The starting design is a four-helix minibinder of 75 residues, modelled against a SKP1-like protein from Mesangiospermae, and it lies across the target's C-terminal helices and loops. All structures and binding effects described here are computed, and none has been measured.

Target: MADNKTGKKITLKSSDGEEFHVPEAAAKLSQTICNLIEDDWDQGFIPLPNVTATILSKVIEYCKKHTEAEEASKKEKSEEGSSSTAQDSSKAPAESLNEFDKNFIEVEQATLFDLILAANYLSVKGLLDLSCQKVADMIKGKSPEEIRKHFNIKNDFSPEEEEEIRRENQWAFD

Starting design: MSAIKEFIKRMKELLKKAAENPSLYPSVMKEAKELIEANPDVPEALKEAFKDALEEHEDNPAYYSDIAKILAKLA

Computed backbone of the complex, before any changes:
């Protein structure tokens, strides 16, 4: 049943037992799911024992949005095959998708870390990159004290211990 | 999954080594950078995020411990 544009559905089952009926094109953004489909998986659903329903629904939202944007872009390109009106493509789904991603990843820390684990498990590269970059942004430009407060962690070193390590290794930092 | 956890485990071990013997800090830094570069199974975005953070605070060894604690939240 390859090449069916009519929204062939794949059933995914979360670790807590909820089923999601997902367009195959969206599900295939997960390389893990692609591999299972290619291996002729025949249980009627694909079990995802490491992803809760709450997190899986967010992963599916990401995959649907990105697949829809990709399909819309392909349709415009196809319809433009004999045309030179590239200006309409400057309002392309890619710019709208960047706004979606920015808003999509504005989540609580616990959700962000769960999304990283899920995207890695499912091999959804775009989501993994987005969520890891968000962690990088949360760290960037913050002092050590700000990092500890923001992530609720404590310093294992006294100021004296920090200075001793720095002083003993000063030659390496030049 | 295990690629991220293994990367985190190795990073924690390197930082623990430096904390136990401060004179090892330069060699630990070199090993940490090599670990980031050499592991193709770790997501590139995560590699870049930690590389940038380590370079920004390379003269603050306690910051590396803070980074390891942030990573532990992924486990």

Binder helix 4 supplies much of the interface, with I70 and L74 against target F113 and its hydrophobic neighbours, and D66 and K69 paired with target R148 and D156. Each step is compared with the template, the best design so far. Substitutions always refer to the binder.

The first step, D52E in helix 3, is predicted to be neutral. D52 has no lasting contact, whereas the longer glutamate forms a salt bridge with target K140. Other contacts lapse, including binder D59's bridge to target R166, which may offset the gain. The template is unchanged.

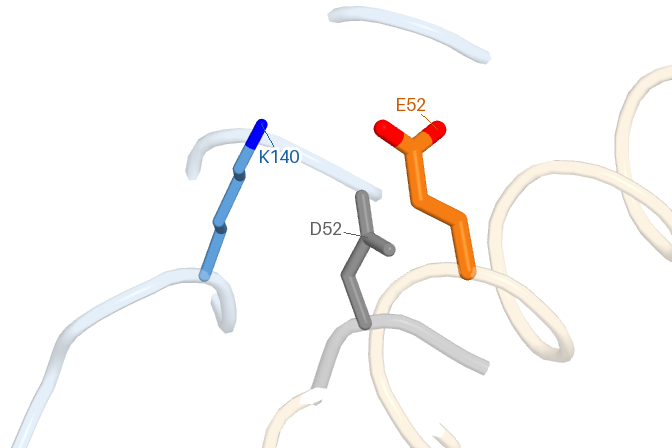
D52E beside target K140, with the old side chain gray, the new one orange and the target blue. These views use one predicted model apiece and draw its polar contacts as dashes; some don't hold up in repeat predictions, and the text doesn't count them.

Together, I4E (helix 1), D66Y and I70L (helix 4) score below the template and are dropped. Originally, I4 meets target N120, D66 pairs with R148, and I70 lies against F113, I139 and F151. The variant cannot be placed reliably, so no single substitution can be blamed.

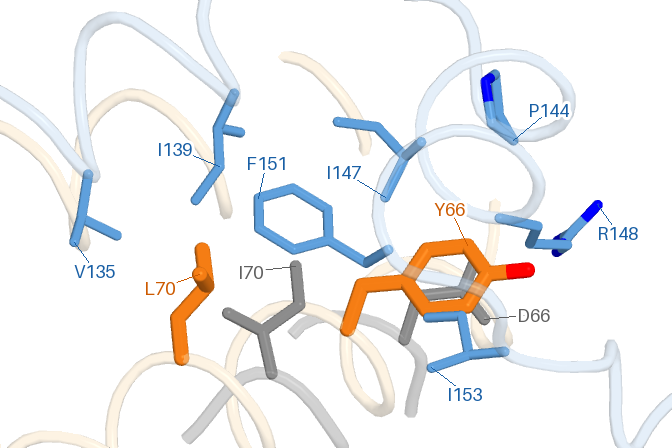
D66Y and I70L, overlaid on the earlier pose, near target I139, R148 and F151.

P22K, in helix 2, is predicted to improve binding and is kept. Proline touches target I165 and makes a backbone hydrogen bond to N169; lysine instead pairs with E164. A positive charge plausibly suits this acidic stretch.

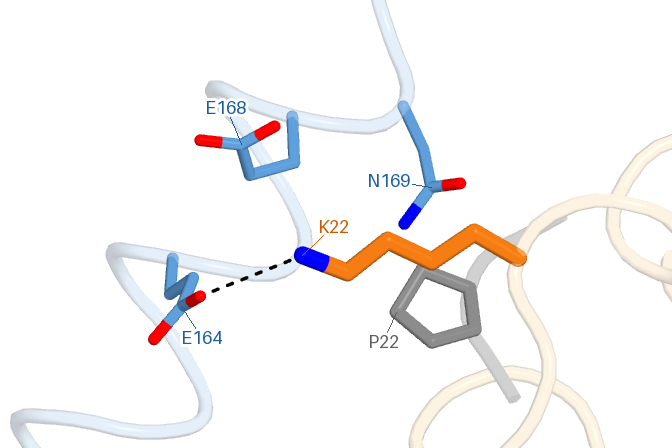
P22K near target E164, E168 and N169, with the old binder overlaid on the new pose.

I4F is expected to enhance affinity greatly. In this template I4 has no persistent partner, but phenylalanine nestles among target I116, N120, L128 and C132 as the binder repositions. The ring probably covers a largely hydrophobic patch that isoleucine reaches poorly. F4 is carried forward.

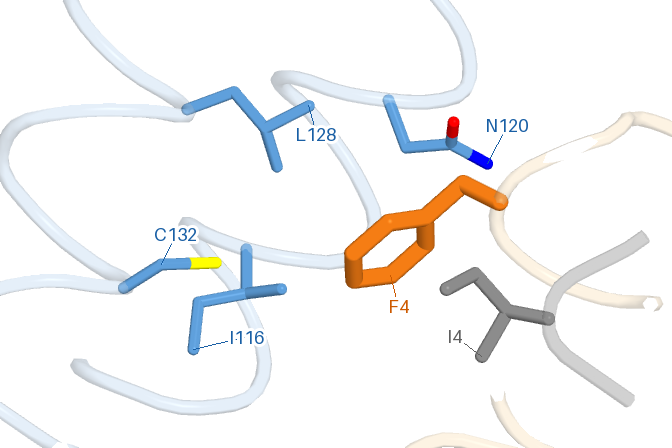
I4F among target I116, N120, L128 and C132, with the old binder overlaid on the new pose.

The combination of K5M in helix 1 with Y63F and L74F in helix 4 comes out ahead in the prediction, and all three are retained. K5 only grazes target L117 and N120, whereas methionine rests against L117. F63 keeps tyrosine's contacts with target P144 and I147, and F74 keeps leucine's with F113 and I116. A better nonpolar fit is a reasonable explanation, though the contributions cannot be separated.

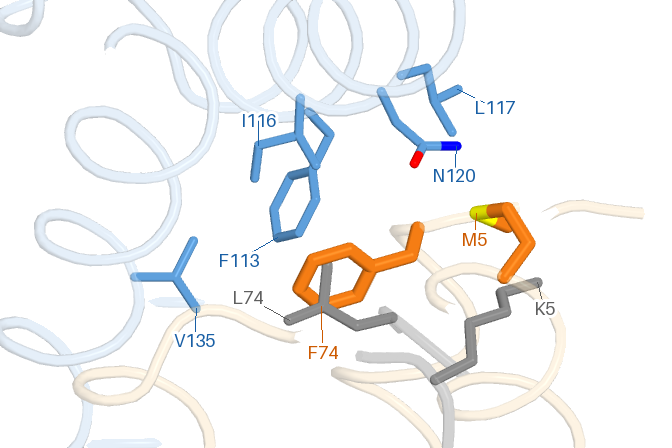
L74F and K5M near target F113, I116 and L117.

F4Q is predicted to be strongly deleterious. Glutamine holds none of the ring's contacts, the binder moves, and its M5 leaves target L117. A polar amide seems a poor match for this patch, and F4 stays.

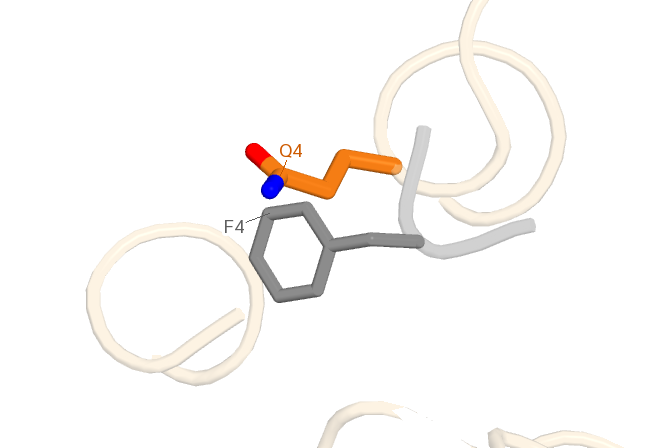
F4Q, with the old binder overlaid on the new pose and no target residue close enough to draw.

Y64R, in helix 4, scores level with the template and is not adopted. Neither side chain engages the target consistently, which probably explains the indifference.

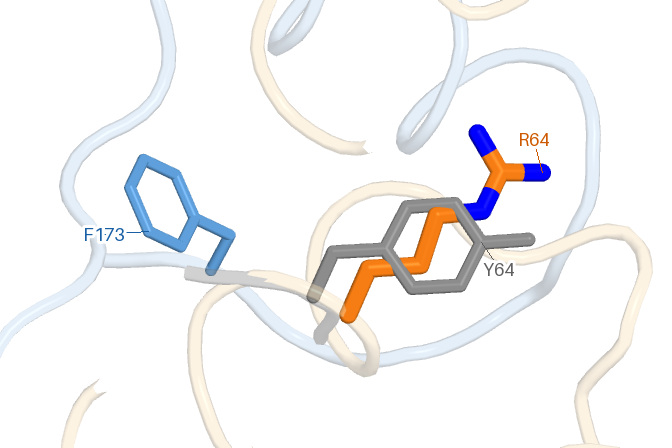
Y64R near target F173.

Paired with the loop substitution N39S, E20R in helix 1 is predicted to be beneficial, and both enter the template. E20 has no regular partner, while arginine lies against target F157 and forms a salt bridge with E161. Position 39 stays out of the interface either way, so arginine is the likelier contributor, although it is not tested alone.

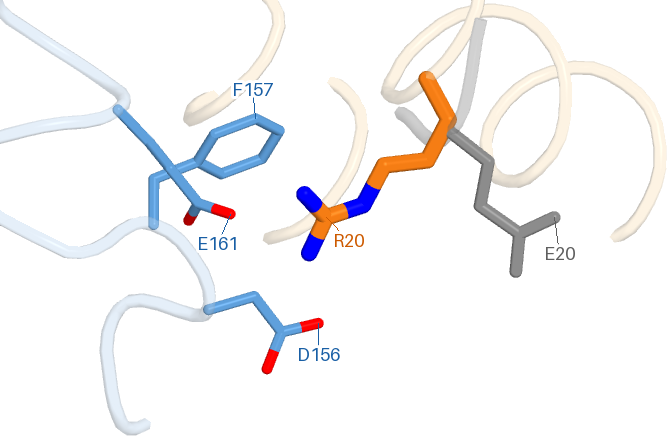
E20R near target D156, F157 and E161.

L46E, in helix 3, is expected to reduce affinity sharply and is rejected. Leucine sits against target C132 and V135, and with glutamate no dependable binding arrangement emerges. Burying a charge on this nonpolar surface is probably costly.

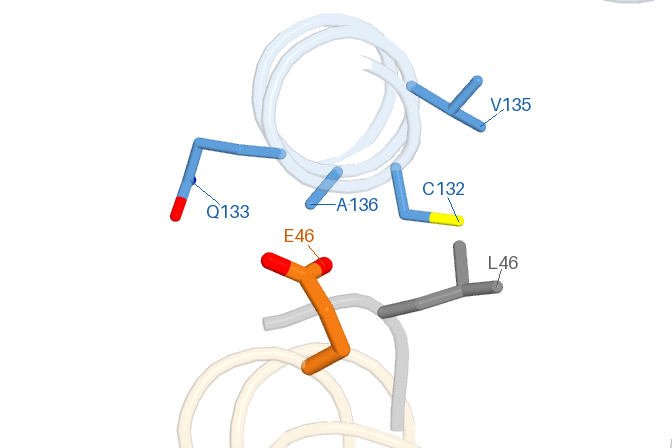
L46E, overlaid on the earlier pose, near target C132, V135 and A136.

F4L with A75E, at the binder's C-terminus, is predicted to be neutral, leaving the template as it is. Leucine keeps target N120 but not I116, L128 or C132, and E75 gives up alanine's marginal contact with L117. The contacts do not explain why so little changes, or why leucine appears to serve better than isoleucine did.

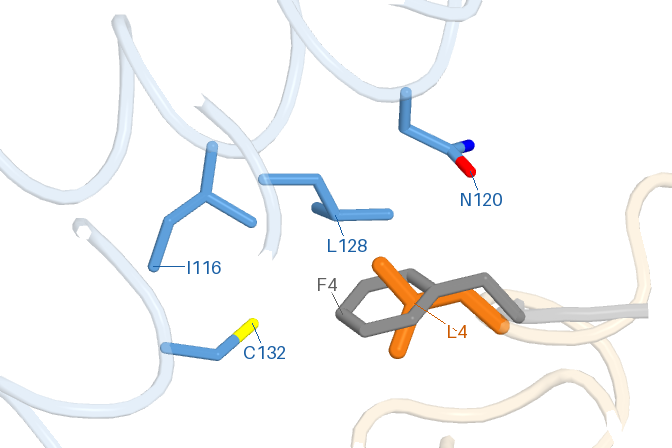
F4L near target I116, N120, L128 and C132.

The set R20G, Y25R (helix 2) and I70N scores far below the template and is discarded. In the template, R20 engages target F157 and E161, Y25 skims I165, and I70 lies among I139, F151 and I153. The variant's placement is uncertain. Losing the arginine and putting a polar group into a hydrophobic cluster could both contribute.

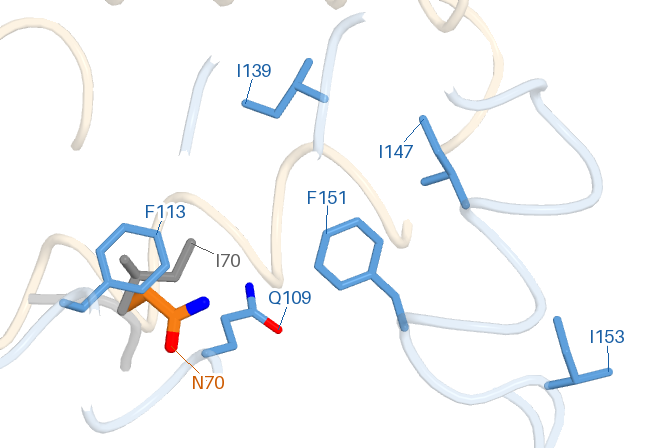
I70N near target F113, I139, F151 and I153.

P43I, in the loop before helix 3, and F50Y, within that helix, are together predicted to impair binding severely. Proline contacts target L128, D129 and C132, and phenylalanine contacts I139, but the variant yields no trustworthy complex. An altered loop shape or a buried hydroxyl might be responsible. Neither is kept.

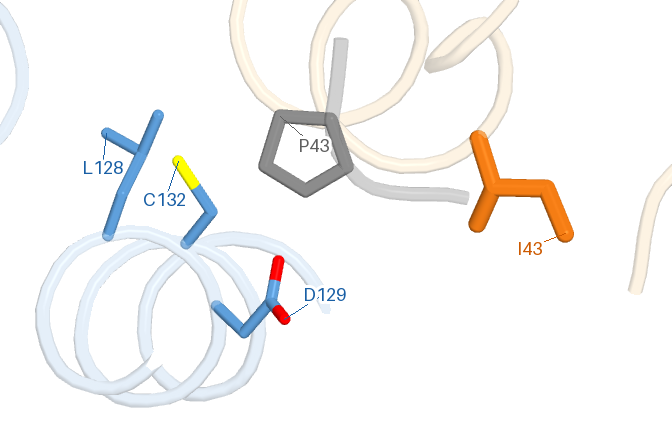
P43I, overlaid on the earlier pose, near target L128, D129 and C132.

With E48Q in helix 3 and P61D and D66Q in helix 4, the design comes out behind in the prediction, so the template stands. Position 48 loses a faint contact with target K140, and position 61 loses I165. Q66 touches P144, I147 and R148 but no longer forms the salt bridge. The binder also shifts and its K69 parts from target D156, so lost charge pairing is one possible cause.

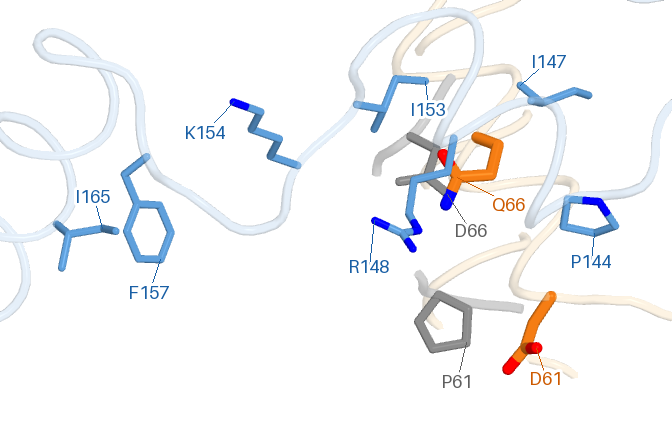
D66Q and P61D near target P144, R148 and I165.

K22R, combined with P61L and A62D in helix 4, scores about the same as the template and is set aside. K22 by now pairs with target E168; arginine instead touches F173 and makes a backbone hydrogen bond to N169. L61 loses target I165, and D62 trades alanine's contact with F157 for a slight one with R148. Binder K69's bridge to D156 also lapses, suggesting that these contacts are individually dispensable or compensated.

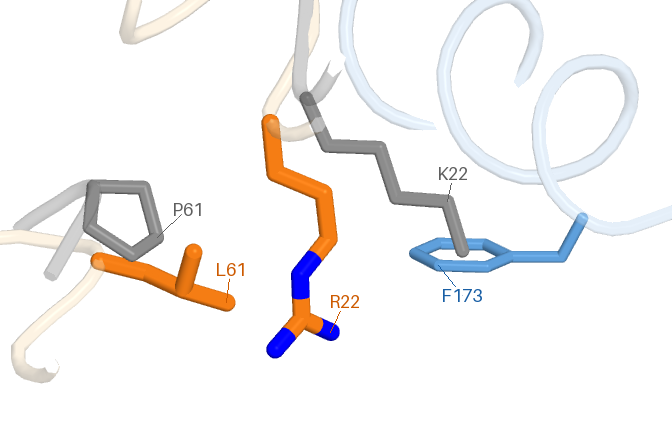
K22R and P61L with target F173, the old binder overlaid on the new pose.

L46A is predicted to be highly deleterious, and leucine is retained. Alanine hardly reaches target C132 and loses V135, while binder A45, A49 and F50 also lose contacts. Taken with L46E, this suggests that the site needs bulk as well as nonpolar character.

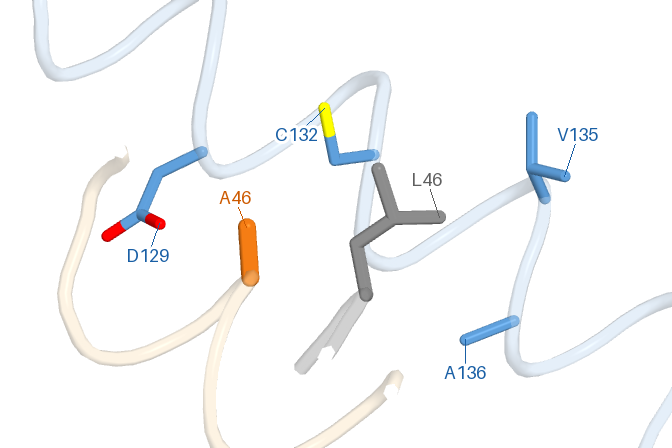
L46A near target C132, V135 and A136.

K22L with K73V, in helix 4, is expected to reduce affinity and is not taken up. L22 exchanges the salt bridge to target E168 for contacts with N169 and F173. V73 keeps target F113 but loses lysine's contact with F151 and its hydrogen bond to that residue's backbone. Either loss could account for the result.

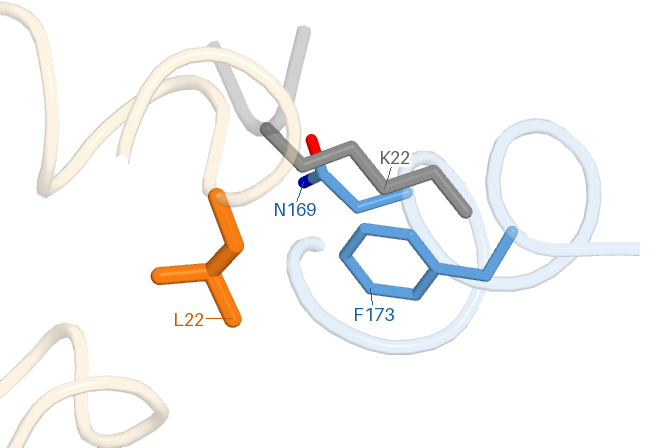
K22L near target N169 and F173, with the old binder overlaid on the new pose.

The best design carries I4F, K5M, E20R, P22K, N39S, Y63F and L74F. It scores far above the starting design, and its interface is predicted with confidence.

Final design: MSAFMEFIKRMKELLKKAARNKSLYPSVMKEAKELIEASPDVPEALKEAFKDALEEHEDNPAFYSDIAKILAKFA

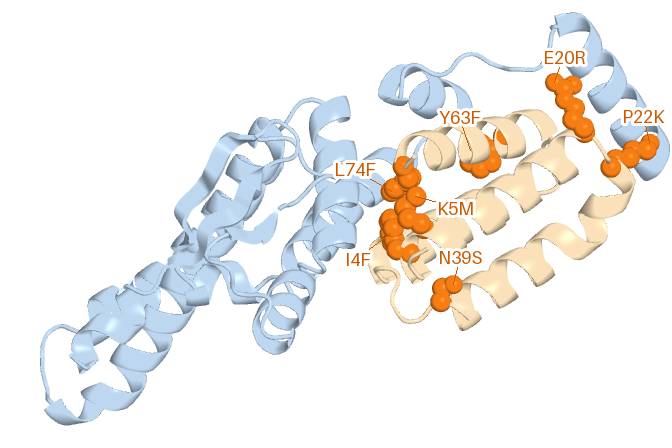
The final complex, with the target pale blue, the binder pale orange and the side chains that differ from the start as orange spheres.

Against this target, the predictions favor a broad hydrophobic contact flanked by complementary charges. The clearest preferences are phenylalanine at binder position 4, facing target I116, L128 and C132 (leucine appears tolerated), and leucine at 46, against C132 and V135. A positive side chain is favored at 22, near target E164 and E168, and probably at 20, near E161.

Evidence from combined substitutions, which is less certain, supports nonpolar M5, P43, F50, F63, I70 and F74 in the binder, along with D66 opposite target R148 and K73 at the backbone of target F151. Binder positions 52 and 64 tolerate the changes tried. The predictions argue most strongly against polar or charged side chains at 4 and 46 and against shrinking L46, and they show that an added salt bridge need not improve a design.